Minibinder design against a DUF2007 domain-containing protein from Sutterellaceae

Target sequence: MFSKKDTTRKLGTWPDPVTADIAAGTLKASGIDCEVRNTLLWSAAGELPPDICAPEIWLTDARDMARARAILKEIAENAEAPAWVCPNCGETIEAQFGQCWKCASVKPAKP

Starting binder sequence: SRFLRLISELFRSLHEKIEKSGLSEKDKARLNFEALSKLYRFFGAKSDEQRVKIADRIAEIDPALQDPVADFKAKIAQ

All structures and effects on binding described here are computed, and none is measured.

1. R57K, in helix 3 of the binder, gives a large predicted loss. In the parent, the best design so far, R57 lies against W101 in a target loop. With lysine there, the model cannot place the binder reliably. Lysine keeps the positive charge but is shorter and lacks the flat guanidinium group, which pairs well with aromatic rings. Charge alone therefore seems insufficient beside this tryptophan, and the starting design remains the parent.

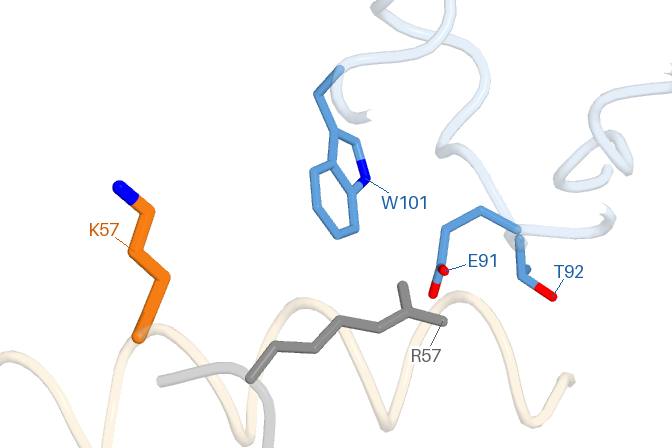
R57K laid onto the parent's pose near target E91, T92 and W101, with the old side chain gray, the new one orange and target residues blue. Only one of the repeated predictions is pictured each time, with dashes for its possible hydrogen bonds; only those that persist from model to model count as bonds in the text.

2. With K20G in helix 1, computed binding goes down. Neither the lysine nor the glycine keeps a consistent contact with the target, so the interface offers no explanation. Glycine tends to destabilize helices, and one possibility is that it loosens the helix carrying the binder's interface residues L14 and K17. The parent keeps K20.

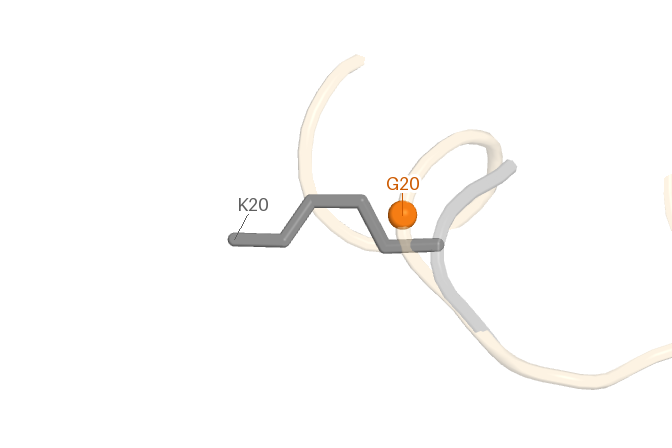
K20G, with no target residue close enough to be drawn.

3. The candidate carrying S1W, at the binder's N-terminus, is expected to be a weaker binder. S1 makes no lasting contact, whereas the tryptophan reaches target loop residues F97 and Q99, and the binder settles in a shifted position. Accommodating the large ring may cost more in overall fit than the new contacts return. The mutation is dropped.

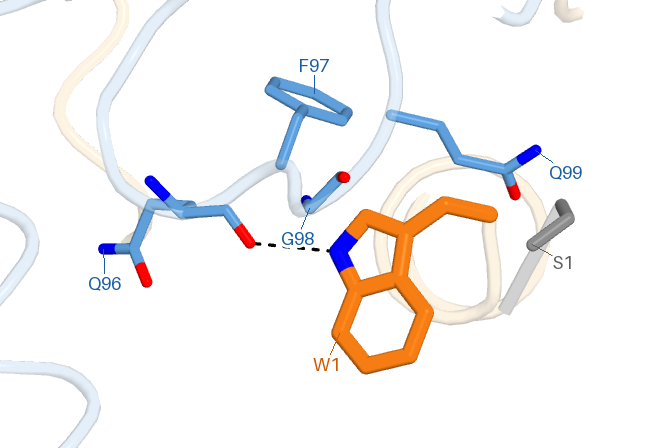
S1W near target Q96, F97, G98 and Q99, with the old binder laid onto the new pose.

4. For F43L in helix 2, the predicted effect is strongly negative. F43 rests against I75 on a target helix, and with leucine in its place no dependable arrangement of the complex emerges. Leucine is also hydrophobic, but it is smaller, branched and not flat. The site may need the reach and broad face of the phenyl ring, so a seemingly conservative swap falls short. F43 stays.

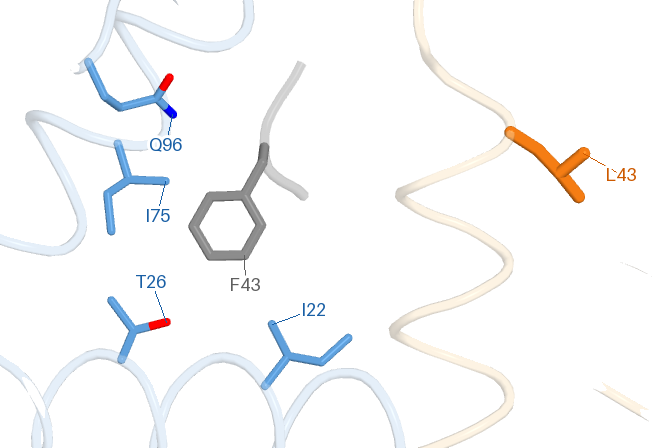
F43L laid onto the parent's pose, with target I22, T26, I75 and Q96.

5. F3M, near the start of helix 1, gives a predicted gain. The methionine touches the same target loop residues as the phenylalanine, Q96 and F97, so a change of partners does not explain the result. A flexible, unbranched side chain may follow the shape of this loop more easily than a rigid ring while still covering the nonpolar F97. This candidate becomes the parent.

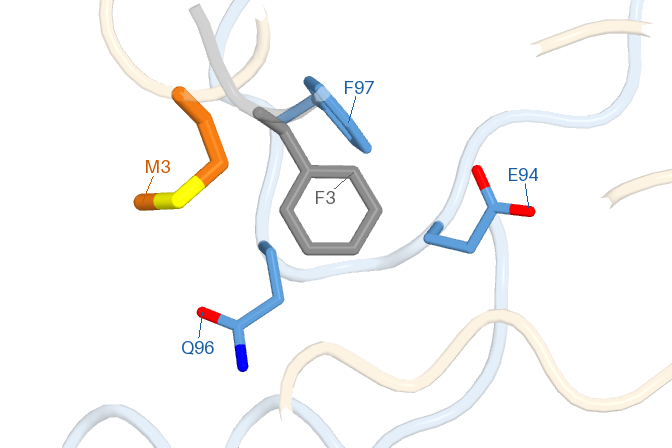
F3M beside target E94, Q96 and F97.

6. F43A, in helix 2, makes the binder far less likely to bind, by the model. In the current parent, F43 touches target Q96 as well as I75, linking a loop and a helix of the target. The alanine candidate has no trustworthy placement. Alanine suits a helix well, so the likelier cause is the space left where the ring sat, in keeping with the leucine result. The parent is unchanged.

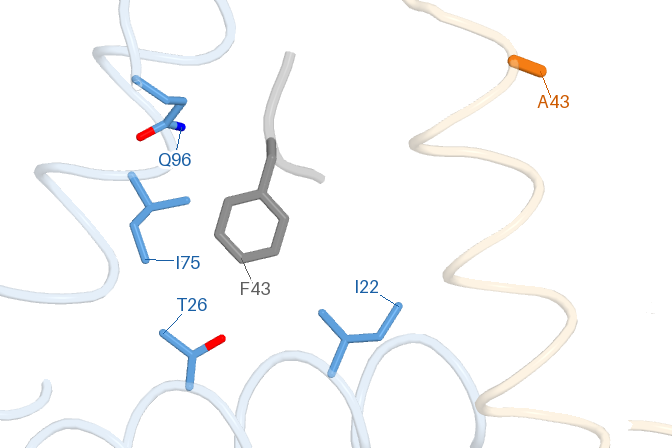
F43A laid onto the parent's pose, with target I22, T26, I75 and Q96.

7. K46R, in the loop between binder helices 2 and 3, leaves computed binding about the same. K46 forms a salt bridge with target E80. The arginine instead hydrogen bonds to the target backbone at A79, E80 and A81, around the end of a helix, where exposed carbonyl groups typically welcome a positive side chain. The two arrangements appear to be worth about as much as each other, and the parent retains lysine.

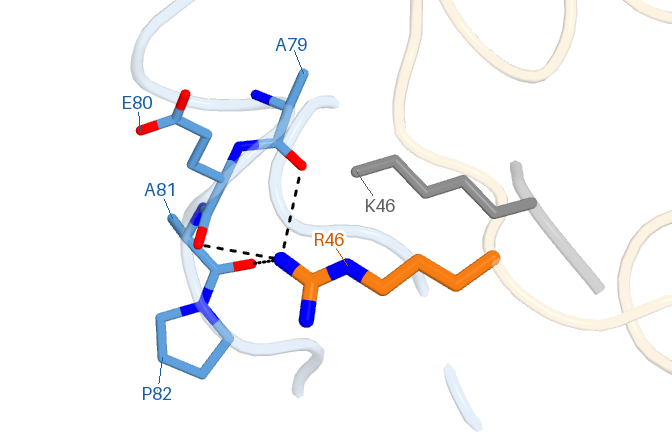
K46R near target A79, E80, A81 and P82.

8. The predicted effect of L10S, in helix 1, is negative. L10 lies over G25 on a target helix, where the absence of a side chain leaves room for a bulky neighbor. Serine is short and polar and does not maintain that contact. Binder L6 now meets target T26, but this apparently does not make up for the lost nonpolar cover. The mutation is not kept.

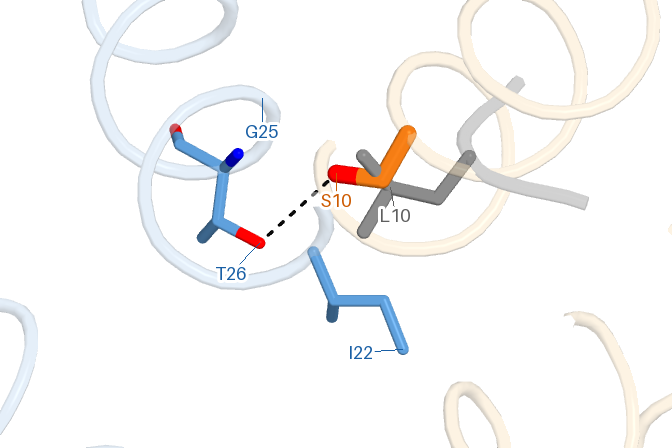
L10S facing target I22, G25 and T26.

9. With Q50S in helix 3, the candidate is expected to be a stronger binder. Q50 hydrogen bonds to target E94 and to the backbone of target T92. Serine keeps only the bond to E94, and binder E49 comes close to the like-charged target E91. Both changes look unfavorable, so the contacts do not account for the outcome, though glutamine may simply be too long to sit comfortably here. Q50S joins F3M in the parent.

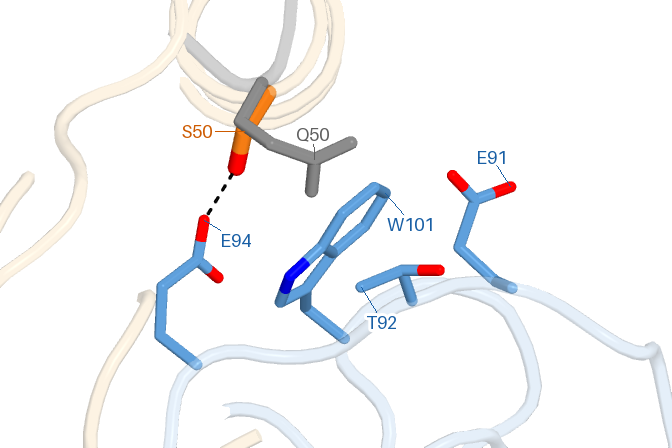
Q50S near target E91, T92, E94 and W101.

10. Computed binding goes down sharply with K38Y in helix 2. K38 lies along target D16 and V18 and forms a salt bridge with D16. Lysine suits this pair, offering a nonpolar stem to the valine and a charged tip to the aspartate. Tyrosine removes the charge and adds a rigid ring, and the model no longer finds a convincing complex. Either change could be responsible. K38 is retained.

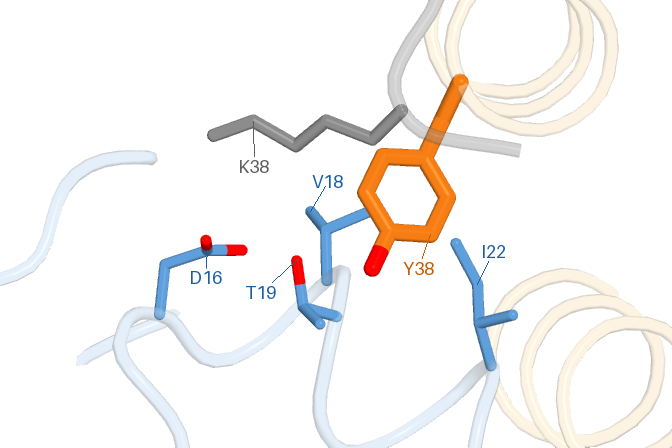
K38Y laid onto the parent's pose, with target D16, V18, T19 and I22.

11. R57E, in helix 3, brings a large predicted loss. In this parent, R57 both leans on target W101 and hydrogen bonds to its backbone. With glutamate, the binder's position becomes uncertain. A carboxylate cannot donate that hydrogen bond and is a poor partner for the face of an aromatic ring. Since lysine also fared badly, the site probably depends on arginine's length and guanidinium group, beyond the sign of the charge. The parent keeps R57.

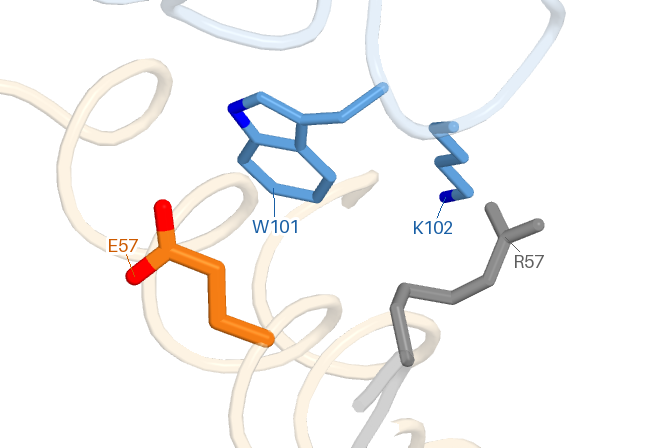
R57E laid onto the parent's pose, with target W101 and K102.

12. S50N, in helix 3, makes the binder more likely to bind, by the model. Serine hydrogen bonds only to target E94. Asparagine keeps that bond, restores the one to the target's T92 backbone, and fits against target E94 and W101. Binder E49 is also no longer close to target E91. The original glutamine made the same hydrogen bonds yet fared worse than either replacement, which suggests that the advantage lies in making them from a shorter, closer-fitting side chain. The parent now carries M3 and N50.

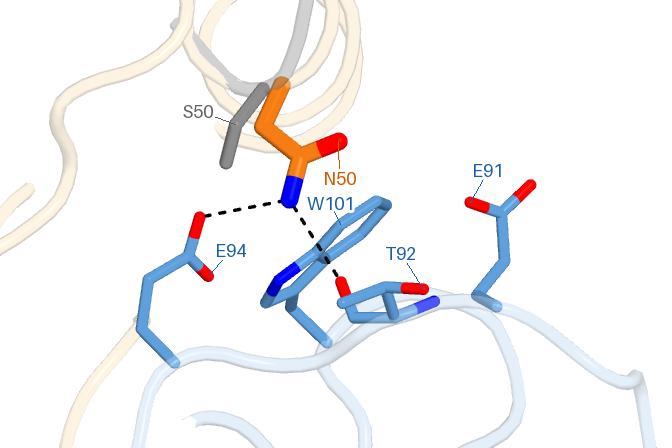
S50N among target E91, T92, E94 and W101.

13. The I7V candidate, altered in helix 1, is expected to be a much weaker binder. I7 sits against target F97, which valine, one carbon smaller, only grazes. Elsewhere, the hydrogen bond from the binder's F43 backbone to target Q96 disappears, as does the close fit of binder N50 against target E94, while binder K46 gains a hydrogen bond to the target's A79 backbone. A small gap at F97 may thus loosen the hold on the surrounding target loop. I7 stays.

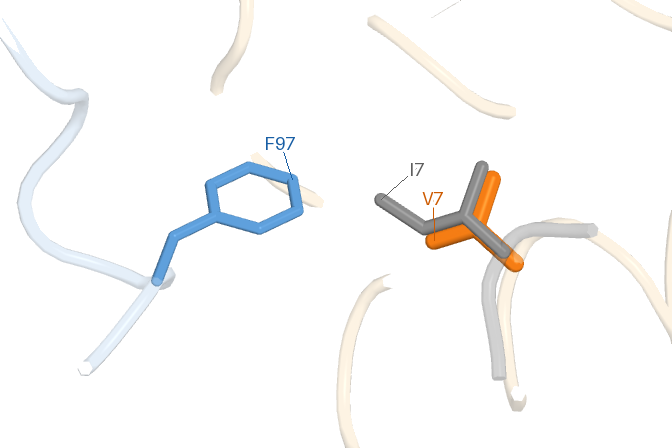
I7V beside target F97.

14. I54M, in helix 3, has a strongly negative predicted effect. Both isoleucine and methionine contact target F97 and W101, but binder M3 loses its contact with target Q96, and binder N50 no longer rests against W101. The compact, branched isoleucine may set a spacing between these aromatic residues and the binder that the longer methionine disturbs. A side chain can keep its own partners and still cost its neighbors theirs. The candidate is set aside.

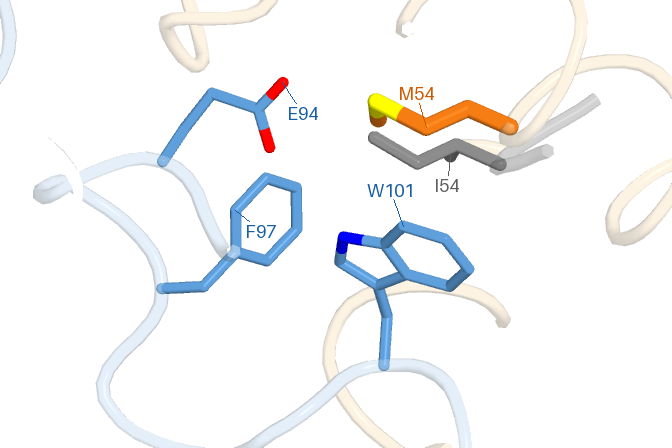
I54M near target E94, F97 and W101.

15. F43Q in helix 2 results in a large predicted loss. F43 contacts target I75 and Q96, and its backbone hydrogen bonds to Q96. Glutamine leaves I75 and only brushes target Q96 and F97. The binder shifts on the target, and its K46 loses the salt bridge to target E80. A flexible polar side chain seems unable to replace the ring, which probably helps fix the position of the whole binder. The parent is unchanged.

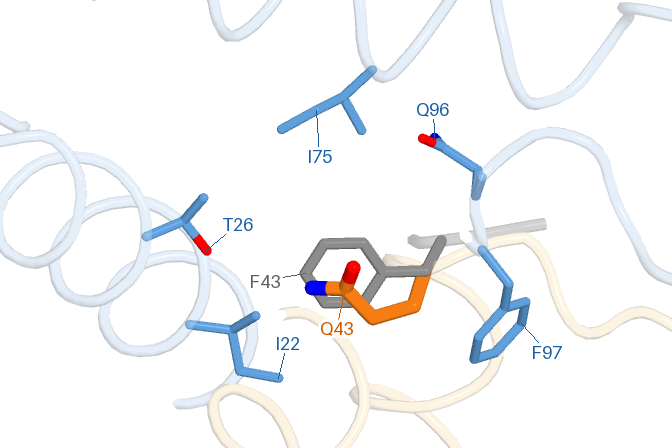
F43Q with target I22, T26, I75, Q96 and F97.

16. With K53G in helix 3, the candidate is less likely to bind, by the model. K53 runs alongside target W101 and E91 and forms a salt bridge with E91. Glycine loses the acidic partner and hardly reaches W101. Binder L4 picks up contacts with target F97 and W101, apparently without offsetting the loss. The missing side chain is a plausible cause, and glycine may also weaken the helix. K53 is kept.

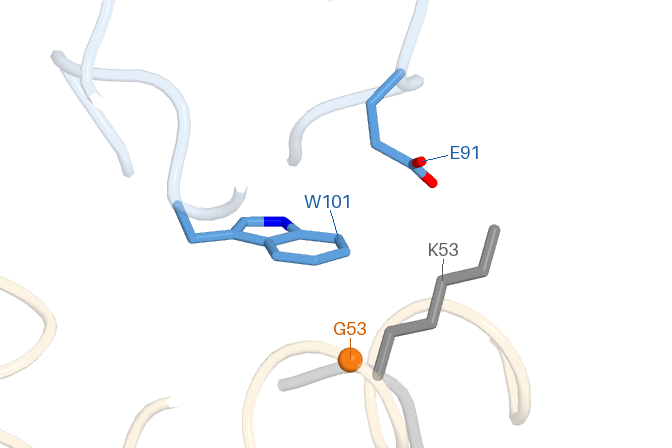
K53G near target E91 and W101.

17. For F43G in helix 2, computed binding drops steeply. Glycine removes the side chain that meets target I75 and Q96, and the model gives no reliable placement for the binder. Added backbone flexibility could contribute, but leucine, alanine and glutamine also gave large predicted losses here, so the missing ring is the simplest shared explanation. The mutation is not carried forward.

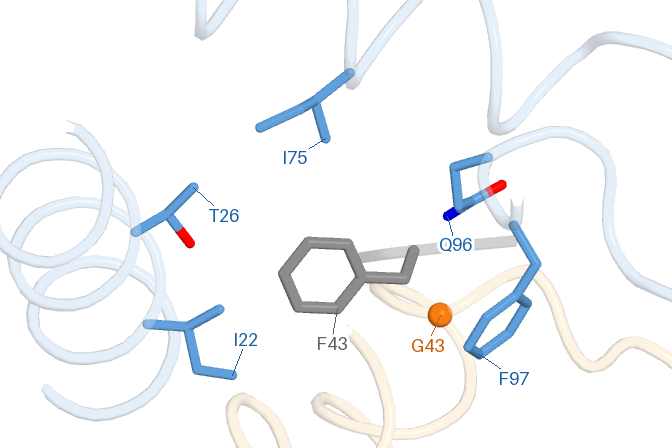
F43G with target I22, T26, I75, Q96 and F97.

The best design overall is candidate 12, which differs from the start by F3M and Q50N, the latter reached by way of serine. Its interface is modelled with confidence, and it is predicted to be a much stronger binder than the starting design.

Final binder sequence: SRMLRLISELFRSLHEKIEKSGLSEKDKARLNFEALSKLYRFFGAKSDENRVKIADRIAEIDPALQDPVADFKAKIAQ

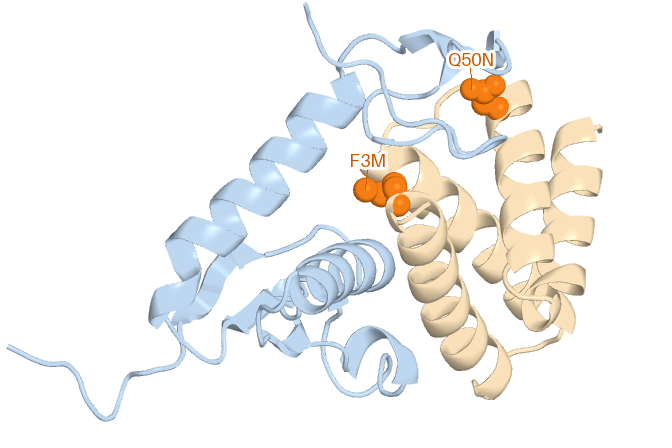
The whole final complex, with the target pale blue, the binder pale orange and the side chains that differ from the start as orange spheres.

The predictions favor a binder that grips both the target's helical surface and its loop residues from E94 to W101. On the helical side, they favor phenylalanine at binder position 43, spanning target I75 and Q96, leucine at 10 over target G25, and lysine at 38 against target D16 and V18. Binder L14, L39 and F42 cover target I22, and binder K17 forms a salt bridge with target D21, though no candidate tests those positions.

Around target F97 and W101, the predictions favor exact shape: isoleucine at binder positions 7 and 54, methionine over phenylalanine at 3, and arginine at 57. Asparagine is the best residue tried at binder position 50, where it hydrogen bonds to target T92 and E94. The nearby acidic residues suit basic partners, with lysine at 53 for target E91 and either lysine or arginine at 46 near target E80.

The predictions disfavor giving up the ring at binder position 43, replacing K38 with tyrosine, shrinking L10 to serine, adding tryptophan at the N-terminus, and placing glycine at helical positions, even one away from the interface. Conservative swaps deserve particular caution, since I7V, F43L, I54M and R57K all keep the general chemistry of the side chain and all give large predicted losses.